# A nanobody against an archaeal DUF1611 protein

An isoleucine on a strand of the target, its backbone open to hydrogen bonding, marked this site, a nonpolar patch set among lysines and glutamates. The target was a DUF1611 domain-containing protein from a Candidatus Woesearchaeota archaeon, and the binder was a 118-residue nanobody. All structures and effects of sequence changes were computed, not measured.

Target sequence: MHPCAPPLFKKKIEEIYLNFLRIFLGMIEHYSFGEFIVDGKRFESNIVLLGKTVKPARYLPGHDLTLEDIKPLVDFEPEVIIIGTGAYGVMKVKDEIKRYVEERGIKLIIAETKKACDKYNELLRKGVKVAAFLHNTC

Starting nanobody: QVKLEESGGGLVQAGGSLRLSCAASGSISRILVIGWFRQAPGKEREFVADILSSGRYTYYADSVKGRFTIYRDNYKNTVYLQMNSLKPEDTAVYYCNAEGYVTLNEYWGQGTQVTVSS

Here is the predicted structure of the unmutated complex.
Amino acid sequence: MHPCAPPLFKKKIEEIYLNFLRIFLGMIEHYSFGEFIVDGKRFESNIVLLGKTVKPARYLPGHDLTLEDIKPLVDFEPEVIIIGTGAYGVMKVKDEIKRYVEERGIKLIIAETKKACDKYNELLRKGVKVAAFLHNTC
Amino acid sequence: QVKLEESGGGLVQAGGSLRLSCAASGSISRILVIGWFRQAPGKEREFVADILSSGRYTYYADSVKGRFTIYRDNYKNTVYLQMNSLKPEDTAVYYCNAEGYVTLNEYWGQGTQVTVSS
Repeated sequence: MHPCAPPLFKKKIEEIYLNFLRIFLGMIEHYSFGEFIVDGKRFESNIVLLGKTVKPARYLPGHDLTLEDIKPLVDFEPEVIIIGTGAYGVMKVKDEIKRYVEERGIKLIIAETKKACDKYNELLRKGVKVAAFLHNTC
Repeated sequence: QVKLEESGGGLVQAGGSLRLSCAASGSISRILVIGWFRQAPGKEREFVADILSSGRYTYYADSVKGRFTIYRDNYKNTVYLQMNSLKPEDTAVYYCNAEGYVTLNEYWGQGTQVTVSS
């Protein structure tokens, strides 16, 4: 019963698996109201994405994004910043934040979180250096 | 608003080359990406290539990689699609498309016909 599985077959599977992991790093696998799945992890919070890195982000009690919230994204020096404004677009992005980002030569996208997720995945897949703040709920 | 005008289409024999141009005008400071789609008779519109406004990131459909090159002219706000080694299956109406920021507004040109004869 010793398998006749050749070493090449085992190595090819490992290579496919490792390549699959690299393709999926930072990709948003799921979003619905109150739930993100990224890198196989479930987030019930807002999230920040810096290229292929994801972490939980601050709760926004007033639905207002602040310069402090955006600063880590700006410091990442991406080509594009994406702000997801929630499932229904309730989060507000003040002109001060828009100016802060644009004055630094970074392109800013503001969209409802579902559309923001789709755009983030698209740009990441294209190899664009992208960062995001995604509001999870309203 | 953004206005897109395509040019450079025409009739060419297989193996030949054409260069399409897409001139952008209007509120062009807010363009994120400009690219090309094509639609053959009886088929769905399909992605061909695009380029971010910075010029640094290009992306190609598998069917055109190695044959088509997208690039921009910073002085004319014009994006070009150099199409080499053309095949009859490249025959289609080619549409320029732009996507804007801060909101993701989409803009389309009227299209230019490319016909590749065998």

Numbering runs sequentially along each chain, not by an antibody scheme. At the start, Val102 in the binder's CDR3 paired backbone to backbone with that isoleucine, target Ile110. Nearby, binder Tyr101 lay against target Lys107 and Leu108, while binder Leu104 covered target Ile109, Lys115 and Lys119. CDR2 surrounded target Glu79 with Ser54, Arg56 and Tyr57. Binder Arg30, Asp50 and Glu99 formed salt bridges with target Glu102, Lys126 and Lys119, respectively. This design was the first running best.

Variant 1. Histidine in place of Arg30, lysine in place of Ser54, phenylalanine in place of Tyr101 and isoleucine in place of Leu104 were predicted to leave the nanobody less able to bind. The salt bridge to target Glu102 disappeared, as did the serine's hydrogen bond to target Glu79, although binder Ser53 supplied a substitute. The CDR3 swaps gave up contact with target Leu108 and Lys115. Any of these losses could have contributed.

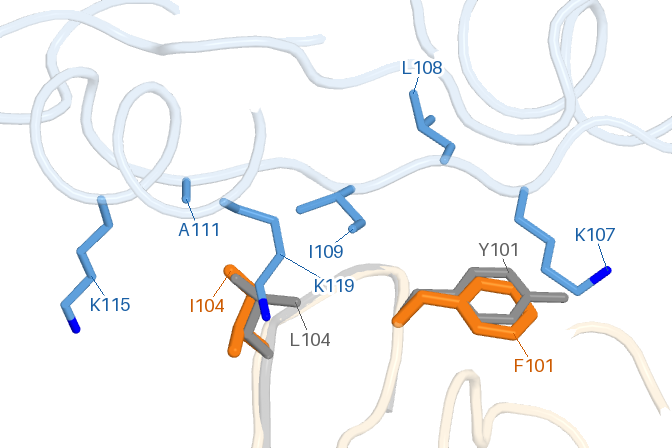
Isoleucine in place of Leu104 and phenylalanine in place of Tyr101, with old side chains gray, new ones orange and target residues, including Lys107, Ile109 and Lys119, blue. Only one of the repeated predictions is pictured each time, with dashes for its possible hydrogen bonds; the discussion ignores those that don't recur across predictions.

Variant 2. With tyrosine in place of Thr103, the binder was expected to grip more tightly. Threonine had only grazed target Ile110, whereas the ring rested on it and the side chain hydrogen-bonded to target Lys98. A long aromatic group with a polar tip apparently suited both neighbours. Binder Tyr57 also gained a hydrogen bond to target Glu79, though binder Leu52 eased off target Val128. This became the running best.

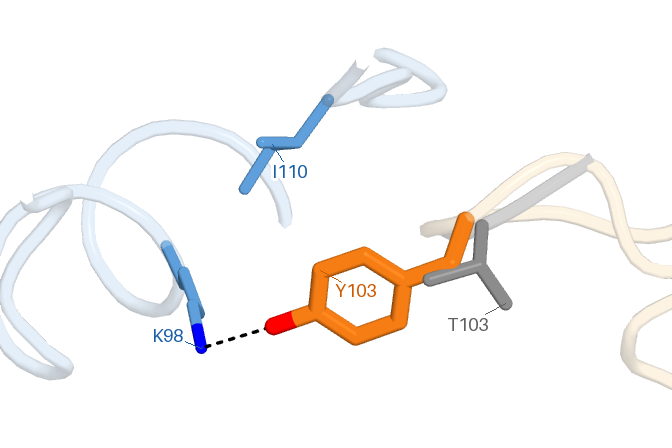
Tyrosine in place of Thr103, with target Lys98 and Ile110.

Variant 3. Threonine in place of Leu32, phenylalanine in place of Tyr57 and asparagine in place of both Tyr101 and Val102 yielded a far weaker predicted grip than the running best. The binder could not be placed reliably, so its new contacts were unknown. The swaps had removed a hydroxyl near target Glu79 and nonpolar surface facing the target strand from Lys107 to Ile110, both plausible costs.

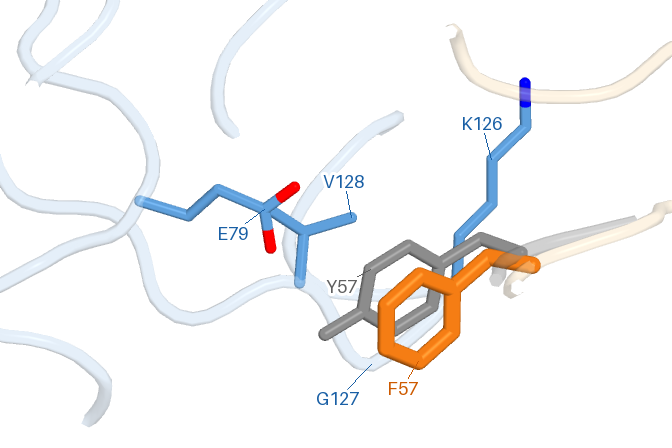
Phenylalanine in place of Tyr57, overlaid on the earlier design's pose, with target Glu79, Gly127 and Val128.

Variant 4. With tryptophan in place of both Arg56 and Val102, glutamine in place of Tyr59 and valine in place of Tyr101, modelled binding deteriorated. Binder Trp102 kept the backbone pairing with target Ile110 and extended it to Leu108, and the new glutamine and valine kept their predecessors' partners. Binder Trp56, however, made no lasting contact. Losing the arginine's salt bridge to target Glu79 may have outweighed the gains.

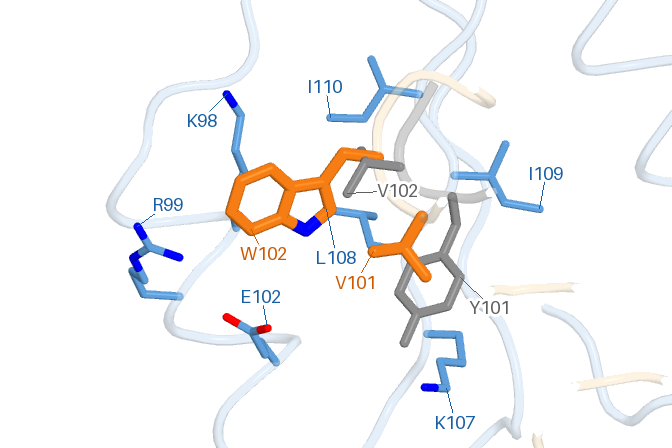
Tryptophan in place of Val102 and valine in place of Tyr101, with target Lys98 and Lys107 through Ile110.

Variant 5. With asparagine in place of both Arg30 and Tyr57 and aspartate in place of Tyr101, the complex was predicted to form far less readily. No trustworthy arrangement emerged. The arginine had paired with target Glu102, and the rings had covered target Glu79, Gly127, Val128 and Lys107. Short polar side chains probably could not cover the same ground.

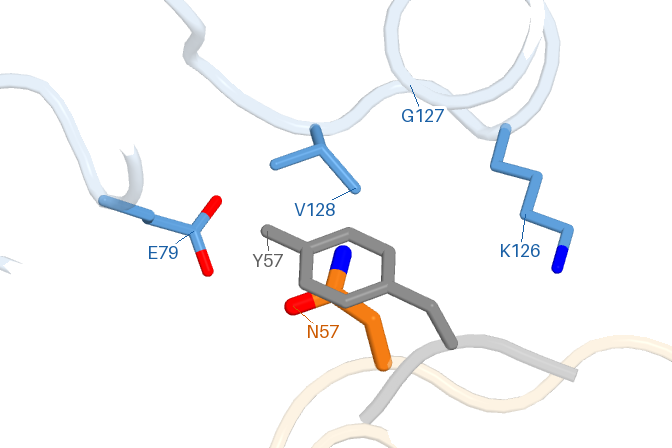
Asparagine in place of Tyr57, with target Glu79 and Lys126 through Val128.

Variant 6. Leucine in place of Tyr103 was compared with the running best, and its computed binding was judged worse. Leucine could not hydrogen-bond to target Lys98 and only brushed target Ile110. Added packing by binder Leu32 and Leu52 did not compensate, suggesting that position 103 needed more than hydrophobicity.

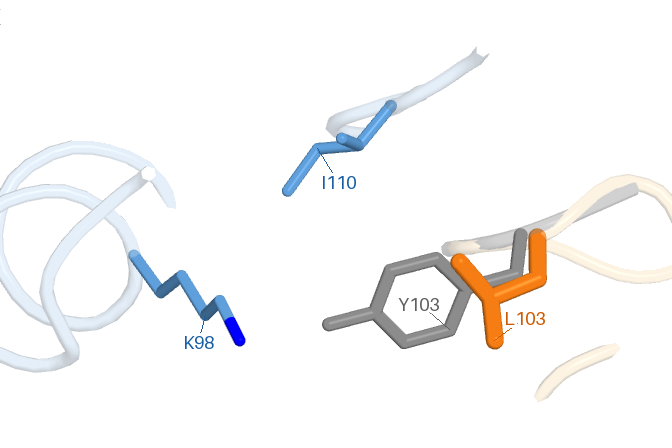
Leucine in place of Tyr103, with target Lys98 and Ile110.

Variant 7. Phenylalanine in place of both Tyr57 and Tyr59, methionine in place of Tyr101 and valine in place of Tyr103 were predicted to leave the nanobody far less able to bind. The complex was too uncertain to interpret. Hydroxyls facing target Glu79 and Lys98 had gone together, and the preceding variant made the loss of binder Tyr103 a likely contributor.

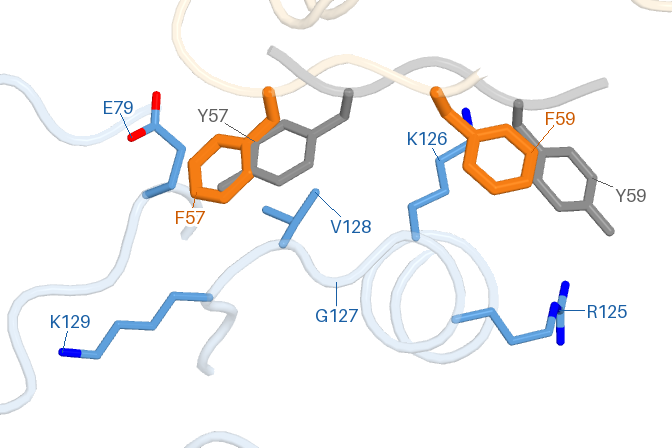
Phenylalanine in place of Tyr57 and Tyr59, with target Glu79 and Arg125 through Lys129.

Variant 8. The form with asparagine in place of Leu52, glycine in place of Arg56 and valine in place of Tyr101 was expected to grip less tightly. Glycine abolished the salt bridge to target Glu79, which the asparagine scarcely reached, and the valine leaned on target Leu108 instead of Lys107. Like variant 4, this hinted that binder Arg56 mattered, without isolating it.

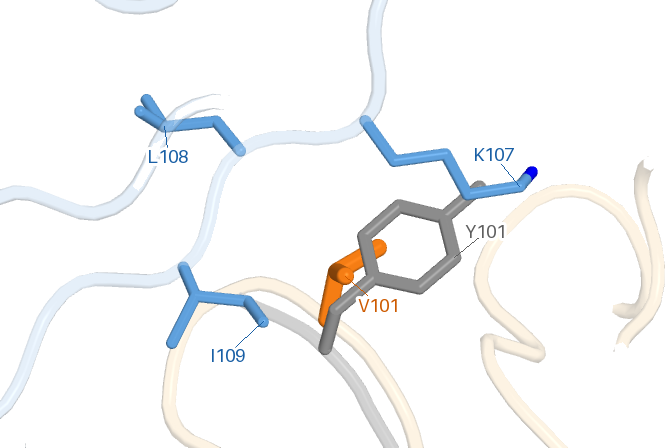
Valine in place of Tyr101, with target Lys107, Leu108 and Ile109.

Variant 9. Phenylalanine in place of Tyr59 yielded a binder predicted to hold about as firmly as the running best. Either ring lay against target Lys126, whose long carbon chain offers nonpolar surface, so the hydroxyl seemed dispensable. The swap was not carried forward.

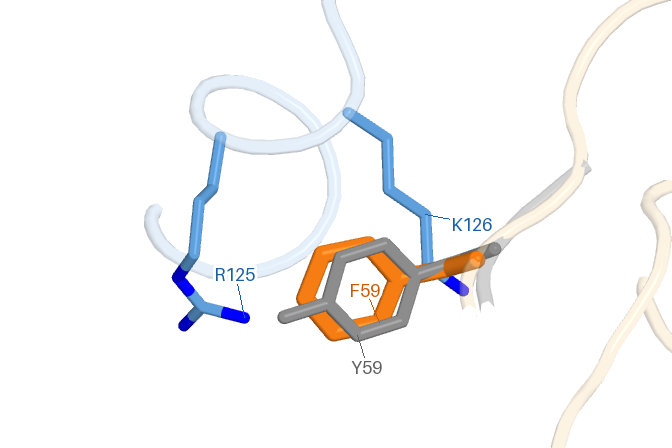
Phenylalanine in place of Tyr59, with target Arg125 and Lys126.

Variant 10. With serine in place of Tyr101, modelled binding remained essentially unchanged. Serine hardly reached target Lys107, but the backbones of binder Ser29 and Ile31 now hydrogen-bonded to that lysine, and binder Leu32 settled against it. CDR1 may thus have made up for the missing ring. The running best kept its tyrosine.

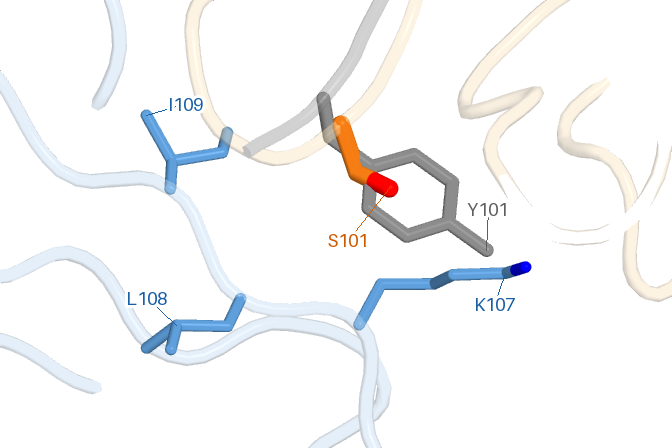
Serine in place of Tyr101, with target Lys107, Leu108 and Ile109.

Variant 11. With valine in place of both Leu32 and Tyr103, tyrosine in place of Leu52 and glutamate in place of Ser53, the complex was predicted to form far less readily. There was no dependable model of the new contacts. Of the replaced residues, only Tyr103 had engaged the target closely, and its loss probably hurt. Extra bulk and negative charge in CDR2, near target Glu79, may have added to the cost.

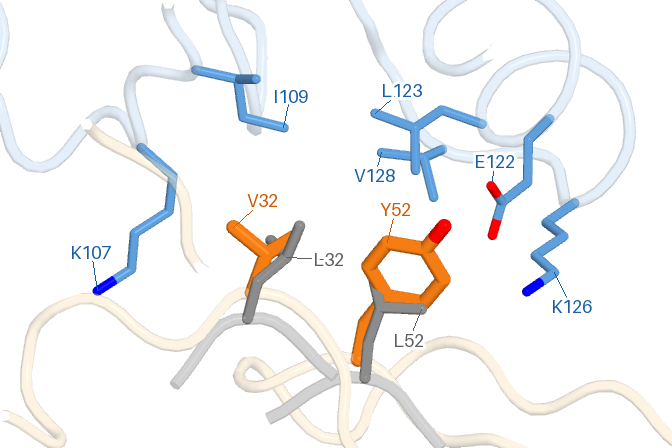
Tyrosine in place of Leu52 and valine in place of Leu32, with target Lys107, Ile109, Leu123 and Val128.

Variant 12. Asparagine in place of Arg30, phenylalanine in place of Val33, isoleucine in place of Leu52 and glutamine in place of Tyr101 gave computed binding that was judged better. Where valine had made no lasting contact, phenylalanine reached Leu123 on a target helix, a natural hydrophobic pairing. The isoleucine met target Glu79, and the glutamine hydrogen-bonded to the backbone of target Leu108. Binder Leu32 also closed onto target Lys107 and Ile109. Together these gains apparently outweighed the lost salt bridge to target Glu102, and all four swaps entered the running best.

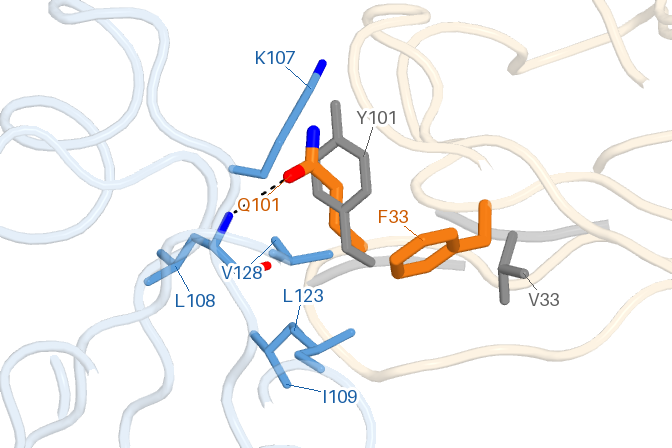
Glutamine in place of Tyr101 and phenylalanine in place of Val33, with target Lys107, Leu108 and Leu123.

Variant 13. Aspartate in place of Phe33 was predicted to leave the nanobody far less able to bind, and no convincing docked position remained. Since valine had been tolerated here, losing the ring seemed only part of the explanation. A carboxylate facing nonpolar target Leu123, near acidic Glu122, would probably be costly to bury.

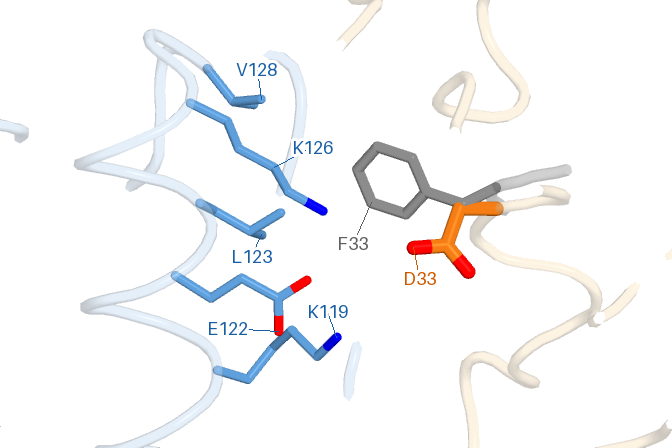
Aspartate in place of Phe33, with target Glu122, Leu123 and Lys126.

Variant 14. The form with leucine in place of Gly100, tyrosine in place of Gln101 and proline in place of Val102 was expected to grip more tightly. The contacts did not explain why: leucine found no stable partner, and tyrosine stayed on target Lys107 while losing the bond to Leu108. Proline preserved the packing and backbone bond with target Ile110, presumably through its carbonyl, since it lacks an amide hydrogen. Removing glycine and adding proline may have stiffened CDR3. This became the running best.

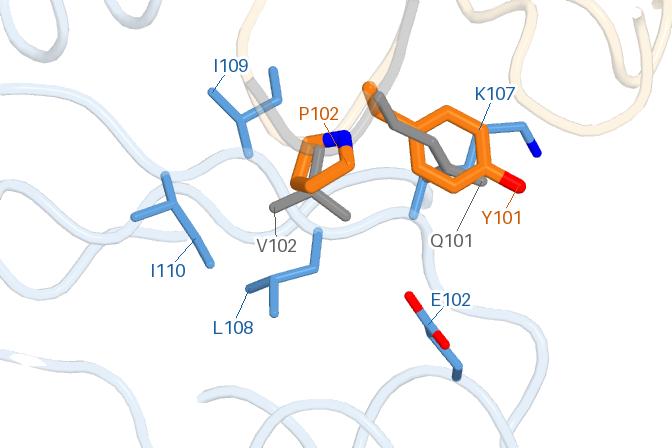
Proline in place of Val102 and tyrosine in place of Gln101, with target Lys107 through Ile110.

Variant 15. Glycine in place of Tyr103 yielded a weaker predicted grip than the running best. The hydrogen bond to target Lys98 vanished, leaving only glancing contact with target Ile110 and Lys115. The tyrosine's reach seemed to matter in the altered loop too.

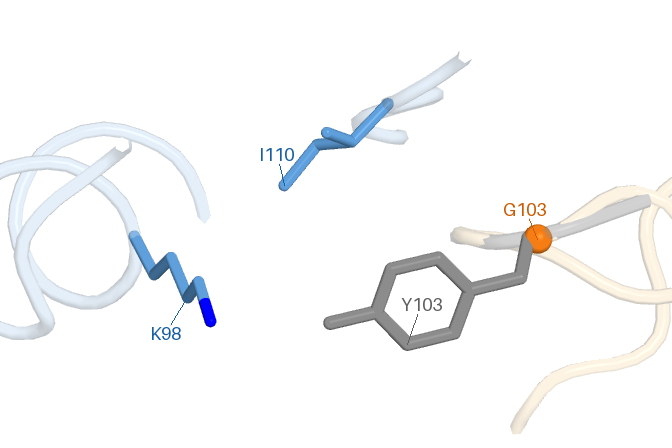
Glycine in place of Tyr103, with target Lys98 and Ile110.

Variant 16. With tryptophan in place of Asp50, aspartate in place of Ser54, tyrosine in place of Glu99 and isoleucine in place of Tyr101, modelled binding deteriorated sharply. The binder's placement became uncertain. Both replaced acids had sat near the like charge of target Glu122, but had also formed salt bridges with target Lys126 and Lys119. Losing those bridges while adding an acid beside target Glu79 may have overwhelmed any relief.

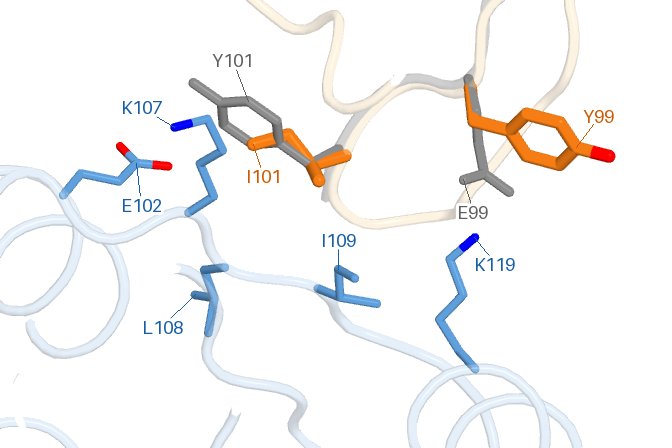
Isoleucine in place of Tyr101 and tyrosine in place of Glu99, overlaid on the earlier design's pose, with target Lys107, Ile109 and Lys119.

Variant 17. With aspartate in place of Leu32, the complex was predicted to form far less readily. Aspartate touched target Lys107 without forming a salt bridge and lost contact with target Ile109. CDR2 was also disturbed: its Ile52 and Ser54 let go of target Glu79, although its Tyr57 gained a hydrogen bond there. Despite the nearby lysine, this position appeared to need a nonpolar side chain.

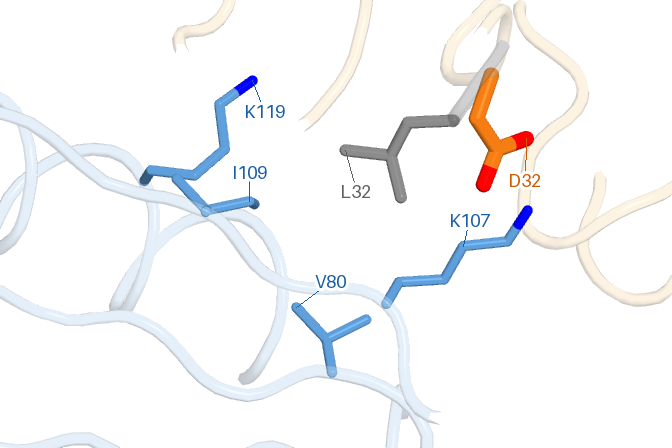
Aspartate in place of Leu32, with target Val80, Lys107, Ile109 and Lys119.

The best design overall was variant 14, with a confidently modelled interface and far better predicted binding than the start. It carried Asn30, Phe33, Ile52, Leu100, Pro102 and Tyr103, with position 101 back at its original tyrosine.

Final nanobody: QVKLEESGGGLVQAGGSLRLSCAASGSISNILFIGWFRQAPGKEREFVADIISSGRYTYYADSVKGRFTIYRDNYKNTVYLQMNSLKPEDTAVYYCNAELYPYLNEYWGQGTQVTVSS

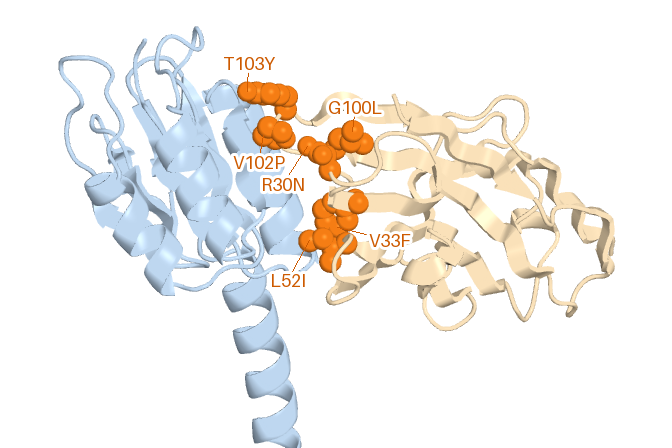
The final complex, with the target pale blue, the binder pale orange and side chains that differ from the start as orange spheres.

Against this target, the predictions favored a CDR3 that paired its backbone with target Ile110, through proline in the best design, followed by a tyrosine at 103 spanning target Ile110 and Lys98. They also favored nonpolar side chains at binder positions 32 and 33, facing target Ile109 and Leu123. Single swaps gave the clearest warnings: avoid aspartate at either of those positions, and avoid leucine or glycine at 103.

Around that core, the predictions favored keeping binder Ser54, Arg56 and Tyr57 around target Glu79, and acids at binder positions 50 and 99 opposite target Lys126 and Lys119, although this evidence came only from combined swaps. Binder position 59 did about as well without its hydroxyl, position 101 tolerated serine, and the best design managed without Arg30. The preferred binder was nonpolar over the target's strand and helix, with complementary charges and hydrogen-bonding groups around the edge.